Nanobody design against a putative acetyltransferase from Symbiobacterium

Target, the putative acetyltransferase or possibly one domain of it: MVEVRFWRLNDLPWLLHMAAVTDWEIMNPTDRAVARPEVVQANAHRNLLATLASPGGTAFVADDGGRPVGFLLIGIRPDDRTGEWQGYMADIYLLPEYRGKGIAKRLHEAGEWYLRQLGIRRITNWVHATNPLGQKASQARGFRVWGVMMEKLLTG

Starting nanobody, numbered sequentially along the chain: QVQLQESGGGLVQAGGSLRLSCAASGRIDRLHAVGWYRQAPGKERELVATILRSGVKLYADSVRGRFTIARDNAKNTVYLQMNSLNPEDTAVYYCNAQRRKSGTGDLRDYWGQGTQVTVSS

This is the structural model for those sequences.
């Protein structure tokens, strides 16, 4: 039976590994074609550790009989314009064989509960334009598009 | 409105066990969360364990492995089994129920009166 729980220190090696896997998996093809895997891994590790060490930062783990099978990373940061403290769900990941079973919804429920205890009234996440399924999943959990980040490549 | 009544507190020696009960006046399976908090003298009230609507159980690090939360939806009761108690567990234990407010997204908290747990060395 899969349980959702707070992360523990013993989860850290698994979380570090999966943060890197997650970042690599969601990277768009243009970026992946030029990305250096060791740099992506180092950045994923740094981001995870910084988030967990920050005030209010935490993670939830989906645990199948002692084996981690998914996670949700949570941080708190001020809005760039207003300074309002808001939560962000930095990463959510499930091993492929655990998807489509309601586990992500339970991870989100735990994360939302946690942020509400801190008095947080807004949660943000980031979904790449190349991930329409992720956008649909976020909208089903009550997110709406708040803004878009646009790119212009200066090549050639 | 949710009314909550705790029972099962008392005095116990270190290493002992207690089971707290919290009877609710209404259904607990629709609540955002239902669970236990505690407050020791001079300290802030802190989470002990809570059960979310879906049945997800969350524990504070200090009690993980020693305490077990359970709910009985038919009896509208939540239980806290406390094993391997130590003096640092001494506190007033409060049952808490959380319901989402319509319109604002905030939580409405309901609290019991509290039950004293004292663990002697």
């Amino acid at each position: 039976m899969v349980e959702v729980r707070f992360w523990r220190l013993n989860d850290l090696p698994w979380l570090l590994h999966m943060a890197a896997v997650t970042d690599w998996e969601i990277m768009n093809p243009t970026d992946r074609a030029v990305a250096r895997p060791e740099v992506v891994q180092a950045n994923a590790h740094r981001n995870l550790l910084a988030t967990l060490a920050s005030p209010g930062g935490t993670a939830f783990v989906a645990d199948d009989g002692g084996r981690p099978v998914g996670f949700l990373l949570i941080g708190i940061r001020p809005d760039d314009r207003t300074g309002e403290w808001q939560g962000y769900m930095a990463d959510i990941y499930l091993l492929p064989e655990y998807r489509g079973k309601g586990i992500a919804k339970r991870l989100h429920e735990a994360g939302e509960w946690y942020l509400r205890q801190l008095g947080i009234r807004r949660i943000t996440n980031w979904v790449h334009a190349t991930n329409p399924l992720g956008q649909k999943a976020s909208q089903a959990r009550g997110f709406r598009v708040w803004g878009v980040m646009m790119e212009k490549l200066l090549t050639g | 409105q949710v009314q909550l009544q705790e029972s099962g507190g008392g005095l116990v020696q270190a290493g002992g066990s207690l089971r707290l009960s919290c009877a609710a006046s209404g259904r607990i399976d629709r609540l955002h969360a239902v669970g236990w908090y505690r407050q020791a003298p001079g300290k802030e009230r802190e989470l002990v364990a809570t059960i979310l609507r879906s049945g997800v159980k969350l524990y504070a690090d200090s009690v993980r492995g020693r305490f077990t939360i359970a709910r009985d939806n038919a009896k509208n009761t939540v239980y806290l089994q406390m094993n391997s108690l130590n003096p640092e567990d001494t506190a007033v234990y409060y049952c808490n129920a959380q319901r989402r407010k319509s319109g604002t997204g905030d939580l409405r908290d309901y609290w019991g009166q509290g039950t004293q747990v004292t663990v002697s060395s």

All structures and binding effects described here are predicted by computation, and none has been measured in a laboratory.

Round 1 combines S54G and L58V in CDR2 with D106F in CDR3, and the variant is expected to be a much weaker binder than the starting design. Originally, binder S54 hydrogen bonds to target E109 through both backbone and side chain, L58 lies against target R5, F60 and W113, and D106 forms a salt bridge with target R121. The mutations remove a hydroxyl, shorten a hydrophobic side chain and erase a charge. The variant cannot be placed reliably on the target, and the starting design remains the running best.

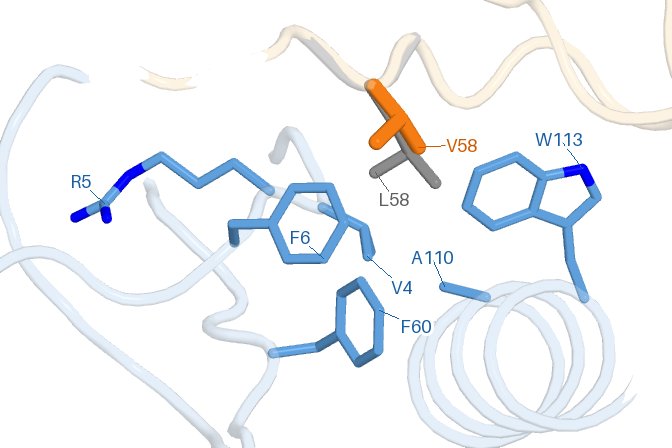
L58V, with the variant overlaid on the earlier pose, shows the old side chain in gray, the new one in orange and target V4, R5, F6, F60, A110 and W113 in blue. Here and below, any dashes link polar atoms that lie close in one sampled model; only those that persist from model to model count as bonds in the text.

Round 2 tries R53H in CDR2, which scores level with the running best and is not kept. Arginine and histidine make the same backbone hydrogen bond to target E109, suggesting that the main chain does the work here.

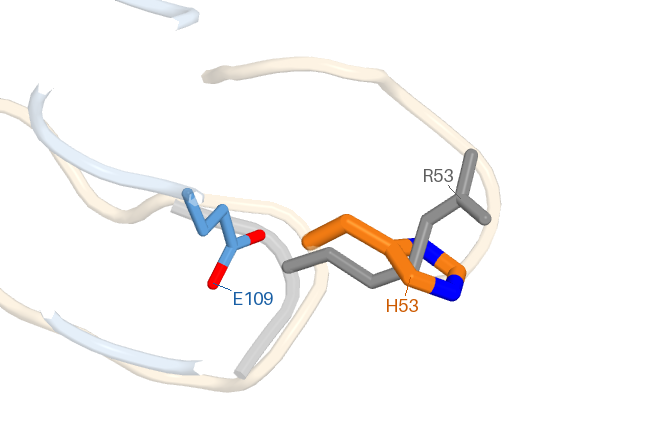
R53H is shown beside target E109.

In round 3, the CDR3 mutation G105K has a neutral predicted effect. The glycine's backbone hydrogen bond to target R116 disappears, the lysine finds no lasting partner, and binder Q98 loses its hydrogen bond to target Q117. Both bonds appear dispensable, but with nothing gained, glycine stays.

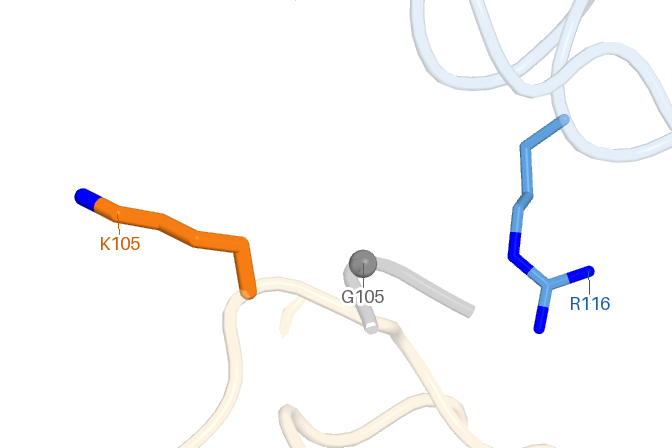
G105K is shown with target R116.

Round 4 makes R100H in CDR3, and the variant scores about the same as the running best. Binder R100 sits near target R116, placing two positive charges together, whereas histidine only grazes that residue. Easing the repulsion is apparently not enough to help, and the mutation is set aside.

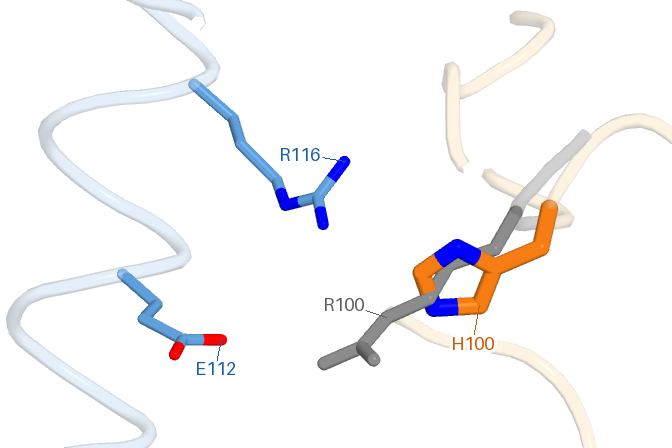
R100H is shown near target E112 and R116.

With D109N in CDR3, the round 5 variant is expected to be a stronger binder. The mutation swaps a negative charge for a neutral amide of similar size. Neither side chain holds a persistent contact with the target, so the contacts do not explain the gain. This variant becomes the running best.

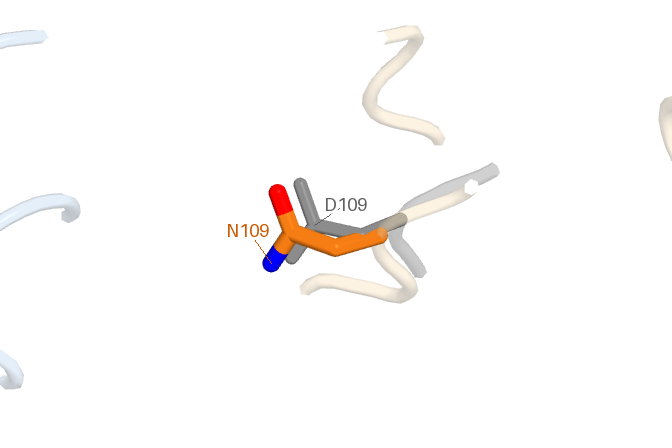
The binder's D109N site is shown, with no target residue near enough to draw.

Round 6 brings together T50N and V56E in CDR2 and D106Y in CDR3, and the predicted effect is strongly negative. Locally, the new contacts look attractive. Binder N50 rests on target W113 as threonine did. E56 keeps the valine's contact with target V4, hydrogen bonds to its backbone and forms a salt bridge with target R106. Y106 trades the salt bridge to target R121 for packing against it and hydrogen bonds to target R116 and R121.

Elsewhere, binder H32 gains contacts with target E109 and E112, but binder R53 loses its backbone bond to E109, and binder Q98 lets go of target W113 and Q117. The new polar contacts may come at the price of a poorer overall fit. All three mutations are dropped.

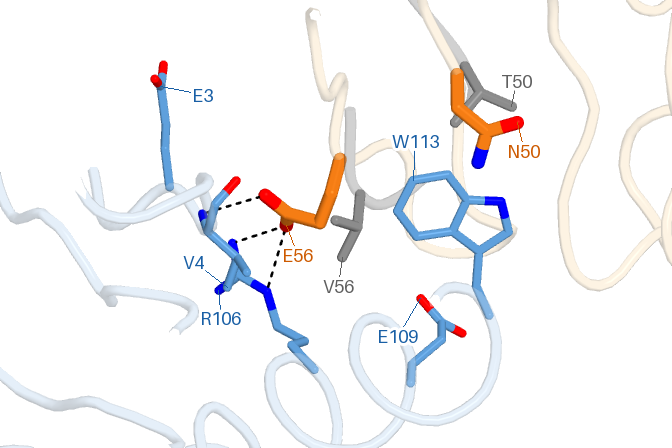
V56E and T50N are shown with target E3, V4, R106, E109 and W113.

Round 7 changes CDR2 with L52W, S54H and V56N, and scores far below the running best. Binder L52 normally nestles against E109, A110 and W113 on a target helix, S54 bonds to E109, and V56 touches target V4 and R106. The variant has no dependable binding geometry. Tryptophan may crowd the helix, and histidine cannot be counted on to mimic the serine hydroxyl, but these causes cannot be separated. None of the mutations is kept.

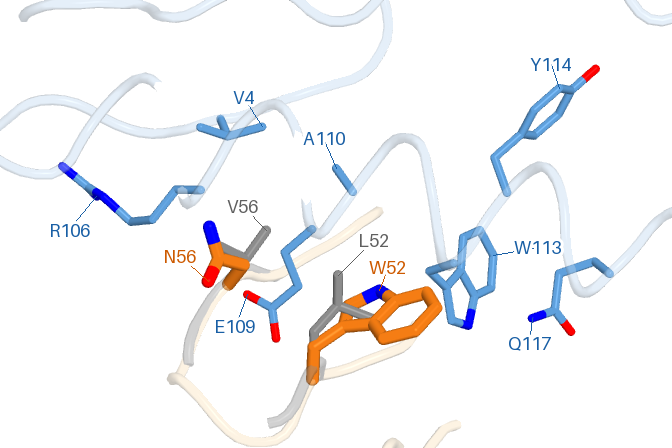
L52W and V56N, overlaid on the earlier pose, are shown with target V4, R106, E109, A110, W113, Y114 and Q117.

Round 8 tests S54I alone, and the result is expected to be a much weaker binder. Serine offers target E109 both backbone and side-chain hydrogen bonds, while isoleucine has no hydroxyl and brings a branched hydrocarbon toward a carboxylate. This single mutation leaves the binding mode unresolved, so the serine probably helps anchor CDR2. It could also account for rounds 1 and 7, which both replace it. S54 stays.

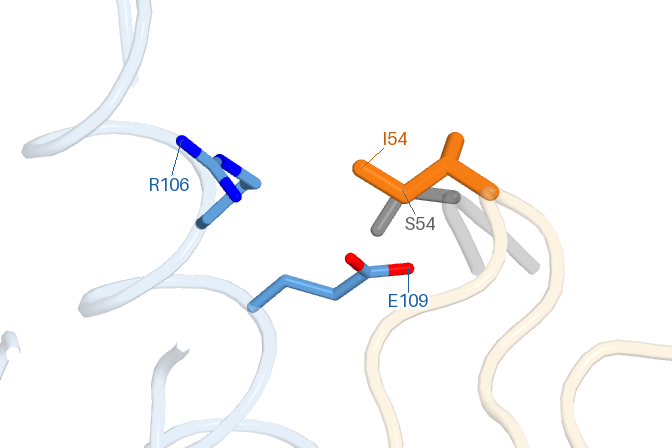
S54I, overlaid on the earlier pose, is shown beside target R106 and E109.

For round 9, V56A, Q98L and D106Y together have a large negative predicted effect. Alanine offers less surface than binder V56 presents to target V4 and R106. Leucine cannot reproduce the hydrogen bonds from binder Q98 to target W113 and Q117, and tyrosine lacks the charge that pairs binder D106 with target R121. No trustworthy complex emerges to show which loss matters most, and the running best is unchanged.

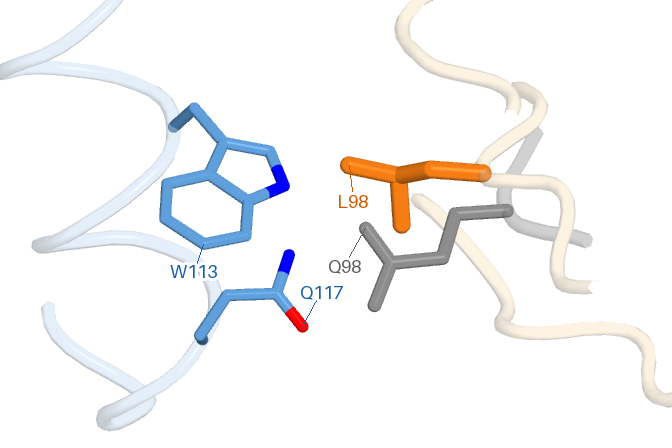
Q98L is shown with target W113 and Q117.

Round 10, with L58H and Y59V in CDR2 and R100K in CDR3, scores far below the running best. In that design, binder L58 sits against target F60, A110 and W113, Y59 brushes target F6, and R100 lies against the similarly charged target R116. The variant's placement is uncertain. A polar histidine on the hydrophobic patch is a plausible cause, since lysine conserves the charge at 100 and Y59 makes little contact. The set is discarded.

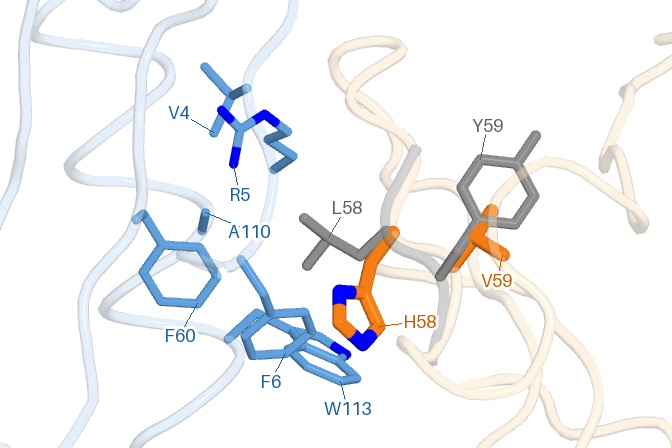
L58H and Y59V, overlaid on the earlier pose, are shown with target V4, R5, F6, F60, A110 and W113.

Round 11 introduces R53G, V56T and Q98E, and the predicted effect is positive. Binder G53 preserves the backbone hydrogen bond to target E109, in keeping with round 2. T56, close to valine in shape, still touches target V4 and adds a hydrogen bond to target R106. E98 gives up the glutamine's bonds to target W113 and Q117 and instead lies against target R116 in a salt bridge.

Around these sites, binder framework residue Y37 gains a hydrogen bond to target Q117, and binder L58 regains contact with target R5. Binder H32 leaves target W113, and binder R100 no longer meets target R116. Giving R116 an acidic neighbor in place of a basic one may contribute, though no mutation can be credited individually. All three enter the running best.

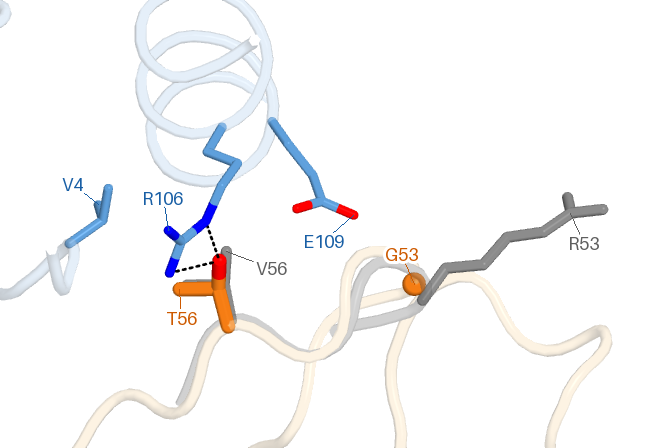
V56T and R53G are shown with target V4, R106 and E109.

Round 12 applies L52D, L58I and E98R, giving what is expected to be a far weaker binder. Aspartate puts a negative charge where binder L52 meets target E109, A110 and W113. Isoleucine reshapes the side chain facing target R5, F60 and W113, and arginine reverses the charge that pairs with target R116. The prediction settles on no clear arrangement. Either charge change could plausibly explain this, and the variant is not retained.

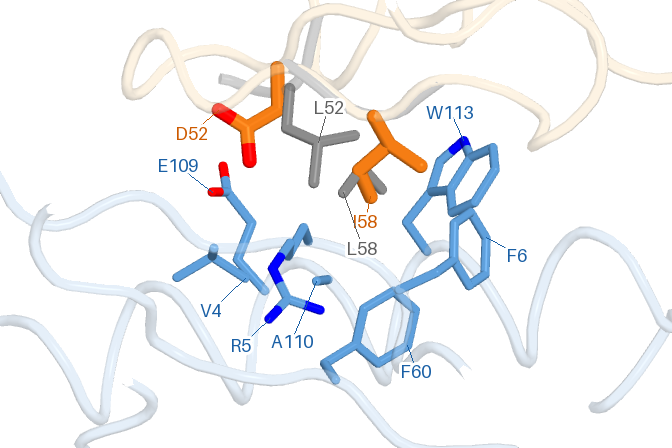
L58I and L52D, overlaid on the earlier pose, are shown with target V4, R5, F6, F60, E109, A110 and W113.

In round 13, S54Y, L58M and L107D score far below the running best. Binder Y54 retains the backbone bond to target E109 and leans against target K105 and E109, but the serine's side-chain bond is gone. M58 keeps the leucine's partners and adds target F6. D107 replaces the leucine's packing against target R116 with a salt bridge.

Meanwhile, binder L47, T56 and R64 lose contacts with target F6, R106 and R8, respectively. Given round 8, replacing S54 is a likely contributor, and the new salt bridge does not rescue the combination. The running best stands.

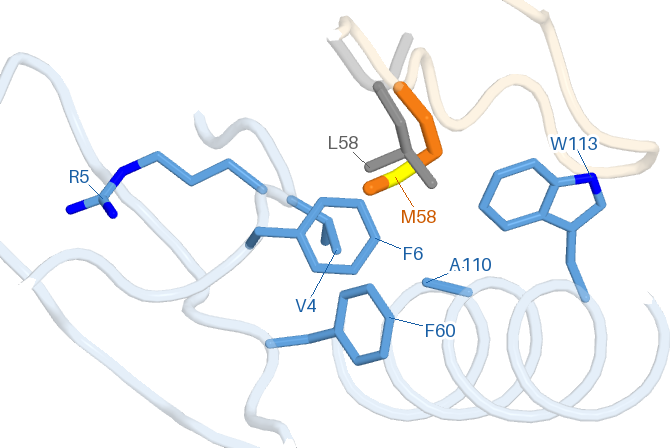
L58M is shown among target V4, R5, F6, F60, A110 and W113.

Round 14 combines L58W with L107E and N109Y in CDR3, for a strongly negative predicted effect. Tryptophan may be too large for the space binder L58 occupies beside target R5, F60 and W113. Glutamate replaces the leucine lying along target R116, and tyrosine adds bulk where binder N109 just reaches target Q117. Without a reliable model of the complex, these remain possible explanations. Nothing carries forward.

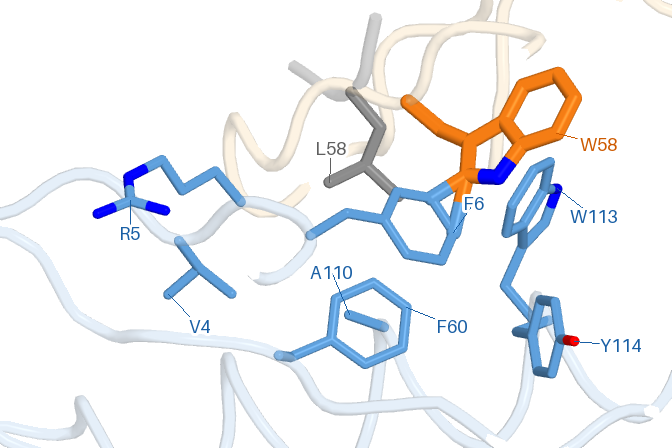
L58W is shown with target V4, R5, F6, F60, A110, W113 and Y114.

Round 15 makes A33V in CDR1 along with L58S and D106K, and is expected to yield a much weaker binder. Binder A33 only skims target W113, and D106 by now has no persistent partner, whereas L58 covers target R5, F60 and W113. The variant finds no well-defined position on the target. A small polar serine at 58 seems the likeliest cause, though the other mutations may contribute. The set is dropped.

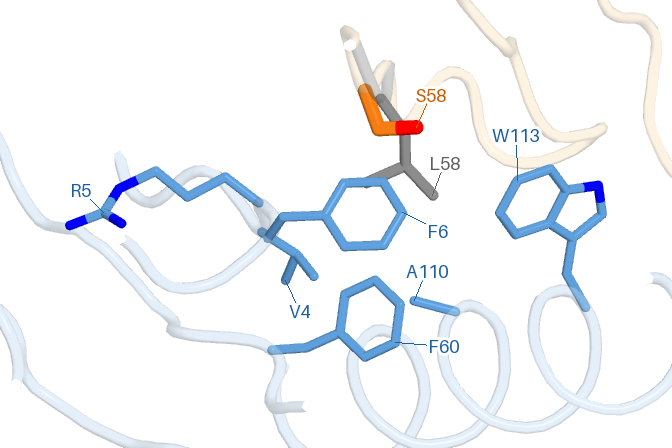
L58S, overlaid on the earlier pose, is shown with target V4, R5, F6, F60, A110 and W113.

Round 16 combines R30N in CDR1 with R99K and L107Y in CDR3, and scores above the running best. Binder positions 30 and 99 make no sustained target contact before or after. Y107 lies against target R116 as leucine did, and an aromatic ring can suit an arginine through stacking or cation–π attraction. That is a reasonable explanation, but L107Y is not tested alone. All three mutations are kept.

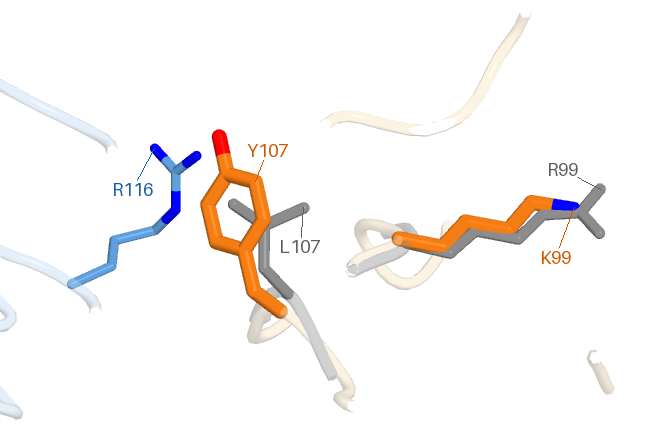
L107Y and R99K are shown with target R116.

The round 16 variant is the overall best. It carries R30N, R53G, V56T, Q98E, R99K, L107Y and D109N, has a confidently modelled interface, and is expected to be a much stronger binder than the starting nanobody.

Its sequence: QVQLQESGGGLVQAGGSLRLSCAASGRIDNLHAVGWYRQAPGKERELVATILGSGTKLYADSVRGRFTIARDNAKNTVYLQMNSLNPEDTAVYYCNAEKRKSGTGDYRNYWGQGTQVTVSS

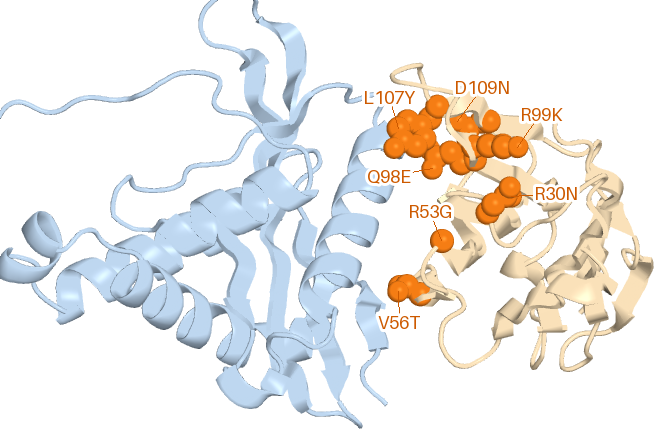
The whole final complex shows the target in pale blue, the binder in pale orange and the side chains that differ from the start as orange spheres.

The predictions favor a binder that covers target W113 and the neighboring strand residues with nonpolar surface. Binder L47, T50, L52 and L58 all meet W113, with L52 also reaching target E109 and A110, and L58 reaching target R5, F6 and F60. Leucine is the safest choice at 52 and 58. Every variant replacing either scores far lower, although each also carries other mutations.

Beside this patch, the predictions favor backbone hydrogen bonds from binder 53 and 54 to target E109, with serine at 54, the position with the clearest single-mutation evidence. Position 53 accommodates arginine, histidine or glycine. At binder 56, threonine combines contact with target V4 and a hydrogen bond to target R106. Around target R116, the favored combination is glutamate at binder 98 and tyrosine at 107, with binder Y37 bonding to nearby target Q117. Asparagine is preferred to aspartate at binder 109, for reasons the contacts do not reveal.

The predictions argue against replacing binder S54, putting charge or extra bulk at 52, reshaping L58, or facing target R116 with a positive residue at 98. They also caution against judging a design by its new salt bridges, since variants that gain one at binder 56 or 107 while losing established contacts are expected to bind much more weakly.